Student: Which surface does this minibinder cover on its target, a clostridial menaquinone-dependent protoporphyrinogen IX oxidase?

The target: MKRVVVYNSKTGFSEKYGKWIAEELACKAVSYKEITQQRLKENDVIIYGAGIMAGKISGWEKVKKMPELNGKKLILYAVGGMPMKAEEAILTVKDNNLTKEEQKEIPFFYLEGGINFEKMGFIPRIMLKTMYKVMKKKKEKTQQDMEMISLFEKSSDNSSKENIKPLIICAKQI

The starting binder: MRKILKDMVEEIADVQENNGSITEEQLVEILESKIEEAEKEYGDIILTFMLDMFIVLLDYDEDPEAVLKEFDD

Tutor: A largely nonpolar helical face, including target Phe122, Met127 and Phe152, and a loop at Met53 and Ala54. All structures and binding effects here are computed, not measured. Each candidate is compared with the parent sequence, the best so far.

Student: What comes of changing the binder's arginine 2 to isoleucine, methionine 53 to leucine and phenylalanine 71 to methionine?

Tutor: The candidate ranks worse. Binder residue 53 shifts from target Met127 to Met131, and residue 71, without its ring, only grazes target Ala54. Looser packing may be responsible.

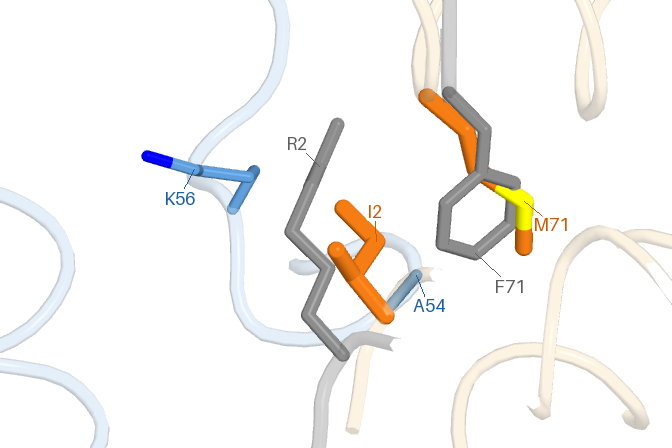
Arginine 2 to isoleucine and phenylalanine 71 to methionine, with old side chains gray, new ones orange, and target Ala54 and Lys56 blue. Each close-up shows one of several predicted models, with close polar atoms joined by dashes; the discussion ignores those that don't recur across predictions.

Student: And glutamate 32 to aspartate, leucine 47 to alanine and leucine 57 to isoleucine?

Tutor: It ranks about level, so the parent sequence stays. The binder's shorter Asp32 loses the salt bridge to target Lys133, while Ile57 adds target Pro124 and Ala47 finds different partners. Gains and losses may cancel.

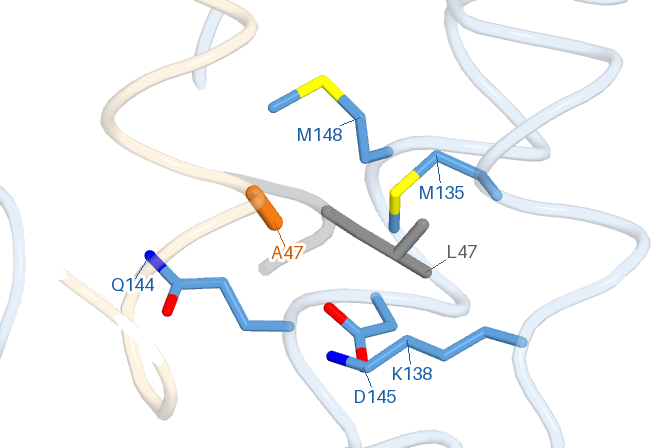
Leucine 47 to alanine, near target Met135, Gln144, Asp145 and Met148.

Student: Arginine 2 to tryptophan, aspartate 52 to leucine and leucine 58 to methionine?

Tutor: This ranks far better and becomes the parent sequence. Binder Trp2 lies against target Ala54 and Gly55, where arginine made little contact. Leu52 reaches target Met82, whereas aspartate had no steady partner, and Met58 keeps leucine's contacts. Replacing charges with nonpolar packing probably helps, though no change is isolated.

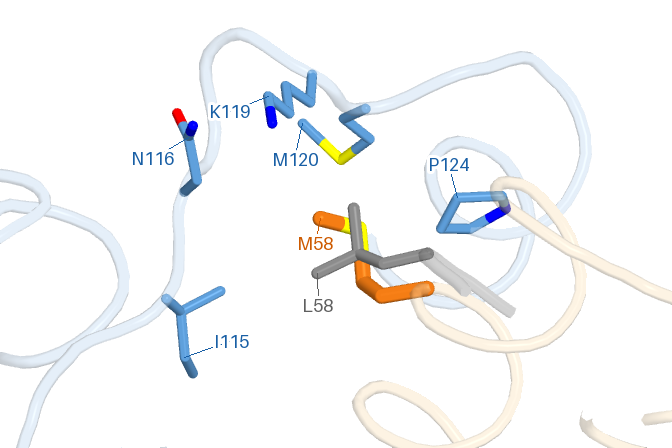
Leucine 58 to methionine, beside target Met120 and Pro124.

Student: How about methionine 50 to isoleucine, aspartate 59 to arginine and aspartate 61 to threonine?

Tutor: By the score, it is far inferior. Binder Arg59 gains target Met53, but Ile50 trades target Met127 and Val134 for Met148 and Phe152, and Thr61 loses the hydrogen bond to target Gly121's backbone. Aspartate, a good acceptor, may anchor that loop.

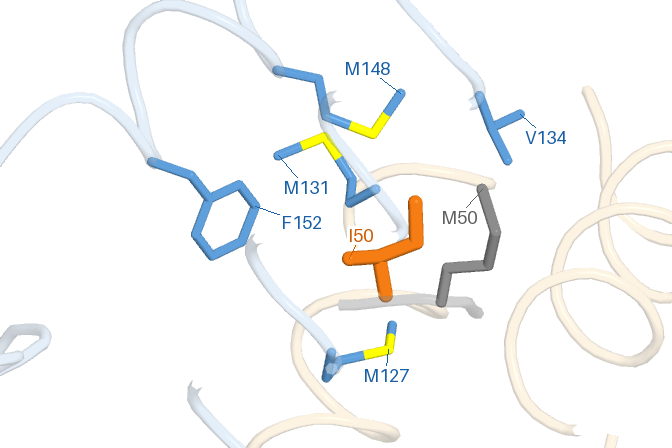
Methionine 50 to isoleucine, among target Met127, Met131, Val134 and Phe152.

Student: Glutamate 24 to leucine, leucine 27 to tyrosine and tyrosine 60 to histidine?

Tutor: That ranks far worse. No reliable pose emerges, so the new contacts are unknown. The original residues cover target Phe122, Ile123 and Ile126 and pair with Lys129, which may help position the binder.

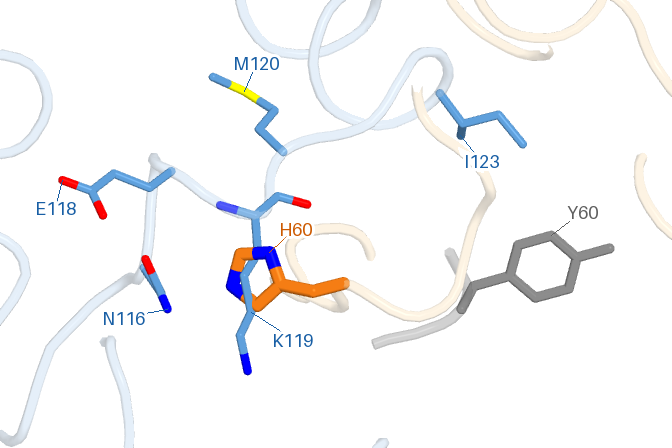
Tyrosine 60 to histidine, overlaid on the parent sequence's pose near target Met120 and Ile123.

Student: What about isoleucine 45 to lysine and isoleucine 55 to alanine?

Tutor: The candidate is superior by the score, and both changes carry forward. Binder Lys45 turns a packing contact with target Glu88 into a salt bridge, suiting that acid. The small Ala55 retains only target Met82, while binder Trp2 moves onto target Val93 and Asn96, suggesting room to resettle.

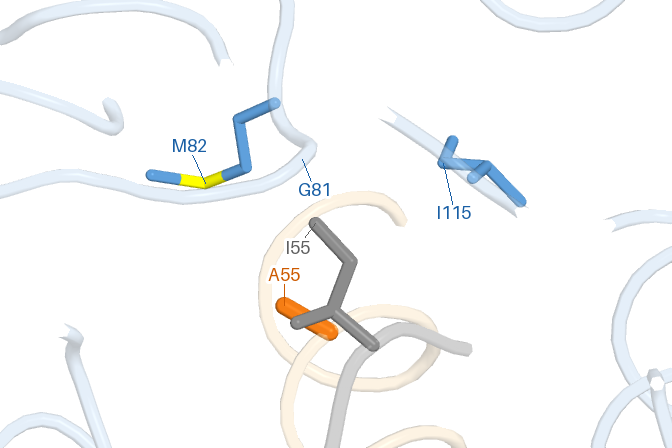
Isoleucine 55 to alanine, beside target Gly81, Met82 and Ile115.

Student: Lysine 40 to arginine, leucine 51 to glutamine and glutamate 70 to valine?

Tutor: The ranking hardly moves, and none is kept. Before and after, binder residue 40 has no steady contact, residue 51 only skims the target, and residue 70 rests on target Ala54 and Lys56.

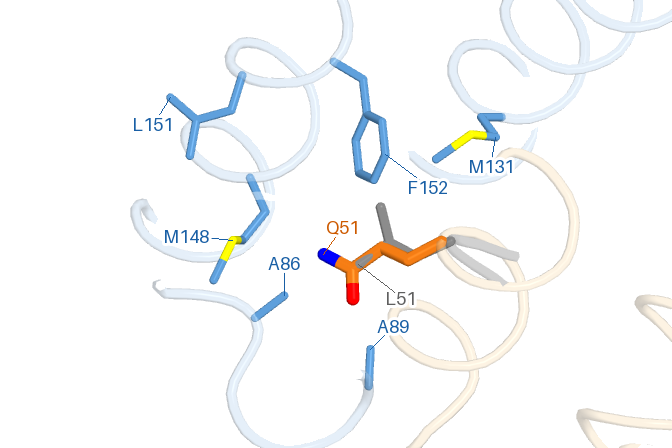
Leucine 51 to glutamine, near target Ala86, Ala89 and Met148.

Student: And tryptophan 2 to arginine, phenylalanine 54 to histidine and glutamate 70 to alanine?

Tutor: Together they rank far worse. Binder Arg2 hydrogen-bonds to target Ala54's backbone but abandons Thr92, Val93 and Asn96, and binder Ala70 scarcely reaches the target. Binder His54 stays well surrounded, though its polar ring probably suits those greasy neighbours poorly.

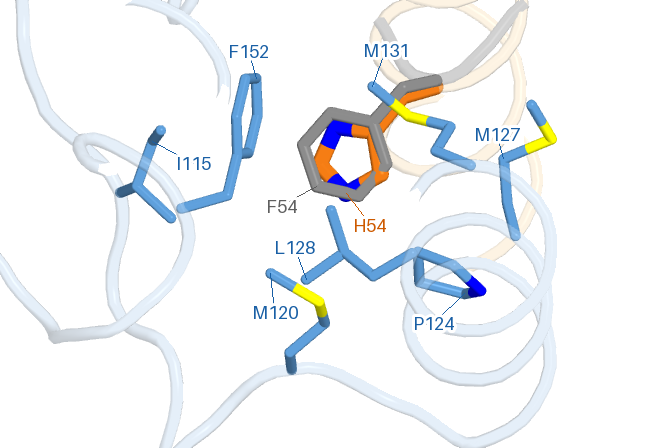
Phenylalanine 54 to histidine, among target Met120, Pro124, Met127 and Leu128.

Student: Leucine 47 to tyrosine, leucine 52 to tyrosine and phenylalanine 54 to glutamate?

Tutor: Far inferior by the score. Binder Glu54 puts a charge against target Pro124, Met127 and Phe152, which is likely costly. Tyr52 takes up target Thr92 and Val93 as binder Trp2 loses them, suggesting competition for space.

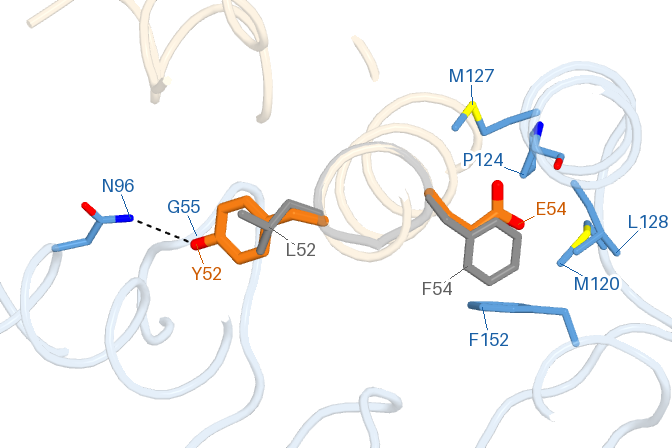
Phenylalanine 54 to glutamate and leucine 52 to tyrosine, with target Gly55, Pro124, Met127 and Phe152.

Student: What of leucine 47 to histidine, threonine 48 to tryptophan and valine 56 to isoleucine?

Tutor: This also ranks far worse. Binder His47 keeps target Met148 and Ile56 settles against target Ala54, but residue 48 leaves target Glu88 and Ala89 for Ala86. Tryptophan may be too bulky for threonine's niche.

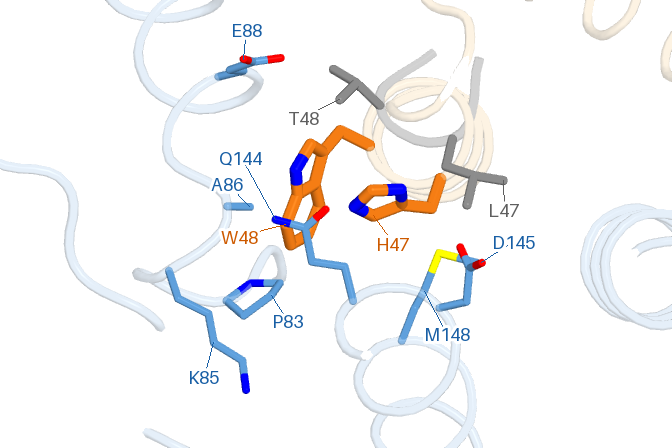
Threonine 48 to tryptophan and leucine 47 to histidine, near target Ala86, Glu88 and Met148.

Student: Glutamate 24 to lysine and tyrosine 60 to lysine?

Tutor: The pair is far inferior by the score. Binder Lys24 loses the salt bridge to target Lys129 and presumably repels it, while Lys60 gives up the ring's contact with target Ile123. The pose shifts, taking binder Phe54 off target Met120 and Pro124.

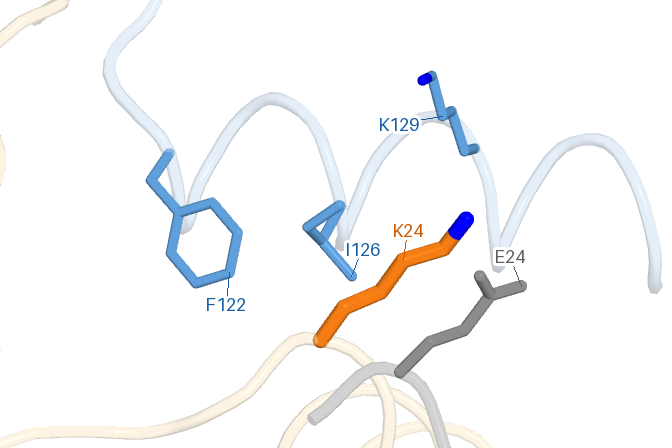
Glutamate 24 to lysine, beside target Phe122, Ile126 and Lys129.

Student: Tryptophan 2 to arginine, methionine 58 to glutamine and glutamate 70 to alanine?

Tutor: It ranks far worse, even with binder Phe54 intact. Arg2 exchanges broad ring packing for a backbone hydrogen bond to target Ala54, Gln58 loses target Met120, and Ala70 loses target Lys56. Any of these could contribute.

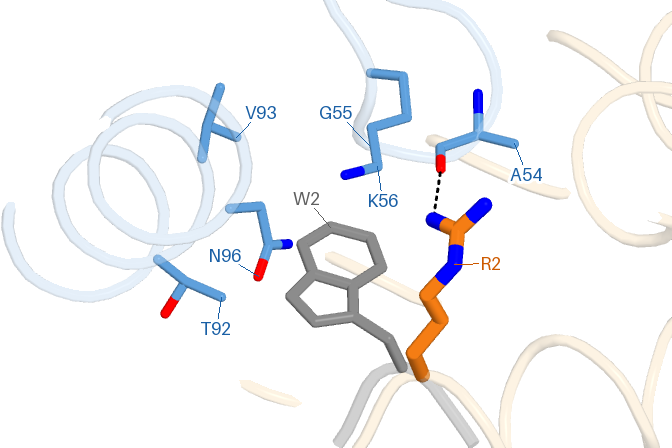
Tryptophan 2 to arginine, near target Ala54, Thr92, Val93 and Asn96.

Student: How about aspartate 14 to alanine, glutamate 62 to lysine and glutamate 70 to valine?

Tutor: This ranks better and becomes the parent sequence. Binder Val70 keeps target Ala54 and Lys56, Lys62 merely brushes target Thr11, and Ala14 has no steady partner. Binder Thr48 gains a hydrogen bond to target Glu88. Val70 also appears in a level candidate, so the contacts leave the cause unclear.

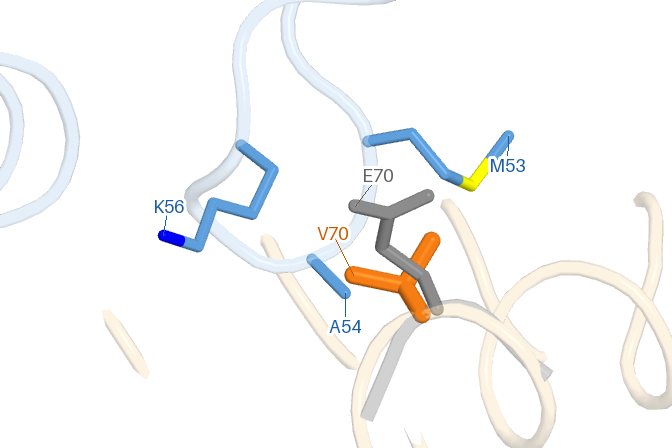
Glutamate 70 to valine, beside target Met53, Ala54 and Lys56.

Student: Leucine 51 to alanine and phenylalanine 71 to methionine?

Tutor: The score finds that far inferior. Binder Met71 still meets target Ala54, but Ala51 no longer reaches target Phe152. Since glutamine at 51 appears tolerated, length may matter there.

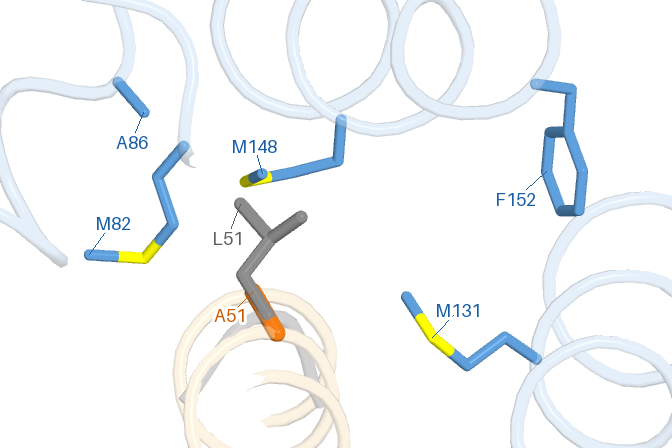
Leucine 51 to alanine, near target Met148 and Phe152.

Student: And tryptophan 2 to methionine, glutamine 16 to glutamate and aspartate 63 to asparagine?

Tutor: The candidate ranks far worse. Binder Met2 holds only target Asn96, losing Gly55, Thr92 and Val93. The other changed residues make little or no contact, so the missing ring is the likeliest cause.

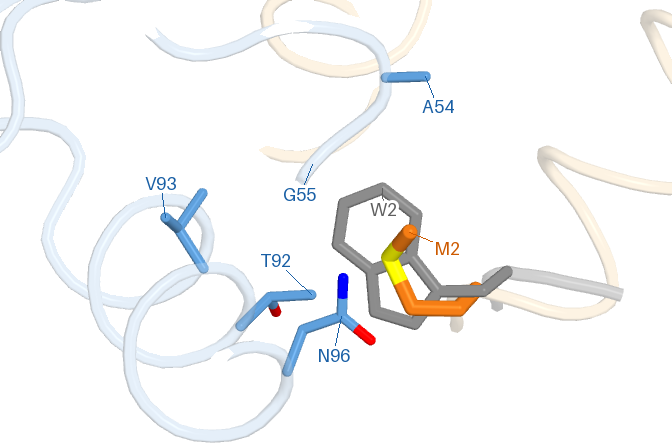
Tryptophan 2 to methionine, near target Gly55, Thr92, Val93 and Asn96.

Student: Aspartate 44 to glutamine, leucine 51 to phenylalanine and valine 70 to phenylalanine?

Tutor: By the score, far inferior. Binder Phe51 adds target Met82 and Pro83, Phe70 adds target Met53, and Gln44 grazes target Lys138. Yet binder Trp2 loses target Thr92 and Val93, and binder Glu39 loses its salt bridge to Lys138. The added bulk may unseat contacts elsewhere.

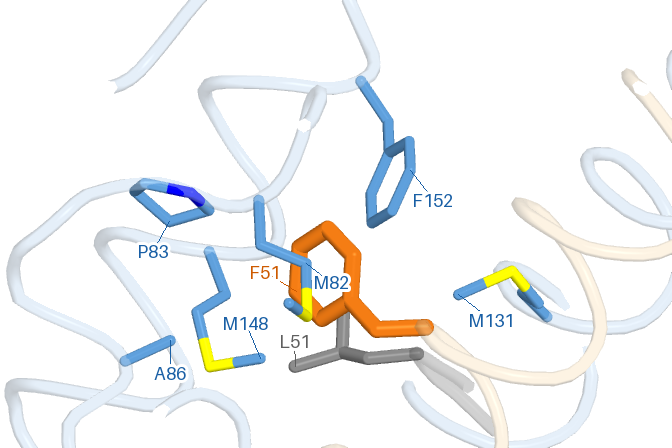
Leucine 51 to phenylalanine, among target Met82, Pro83, Met148 and Phe152.

Student: Which design is best overall?

Tutor: The one carrying Trp2, Ala14, Lys45, Leu52, Ala55, Met58, Lys62 and Val70. It ranks far better than the start, with a confidently predicted interface.

Its sequence: MWKILKDMVEEIAAVQENNGSITEEQLVEILESKIEEAEKEYGDKILTFMLLMFAVLMDYDKDPEAVLKVFDD

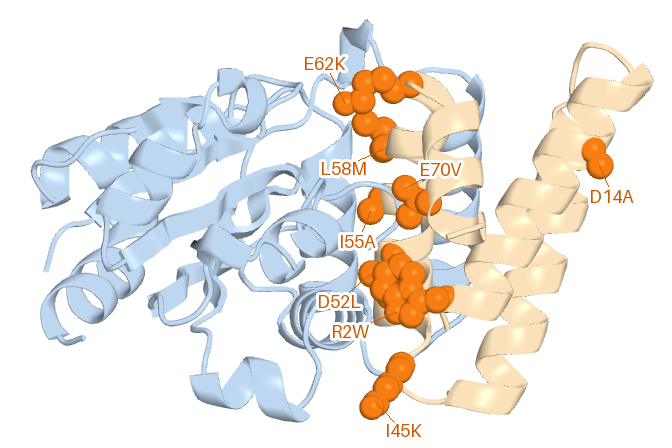
The final complex, with the target pale blue, the binder pale orange and side chains differing from the start as orange spheres.

Student: What does this target want from a binder?

Tutor: The predictions favor a nonpolar centre, with binder Met50, Leu51, Phe54 and Met58 on the methionine-rich face, and Trp2 and Leu52 beside target Thr92. They favor binder Leu27 and Tyr60 against target Ile123, and matched polar partners around the edge: Glu24 for target Lys129, Asp61 for target Gly121's backbone, and compact Thr48 for target Glu88.

Because changes come in groups, single-position lessons are inferences. Still, the predictions disfavor losing the binder's ring at 2, polarity at 54, lysines at 24 and 60, alanine at 51, and new aromatic bulk at 48, 51 or 52.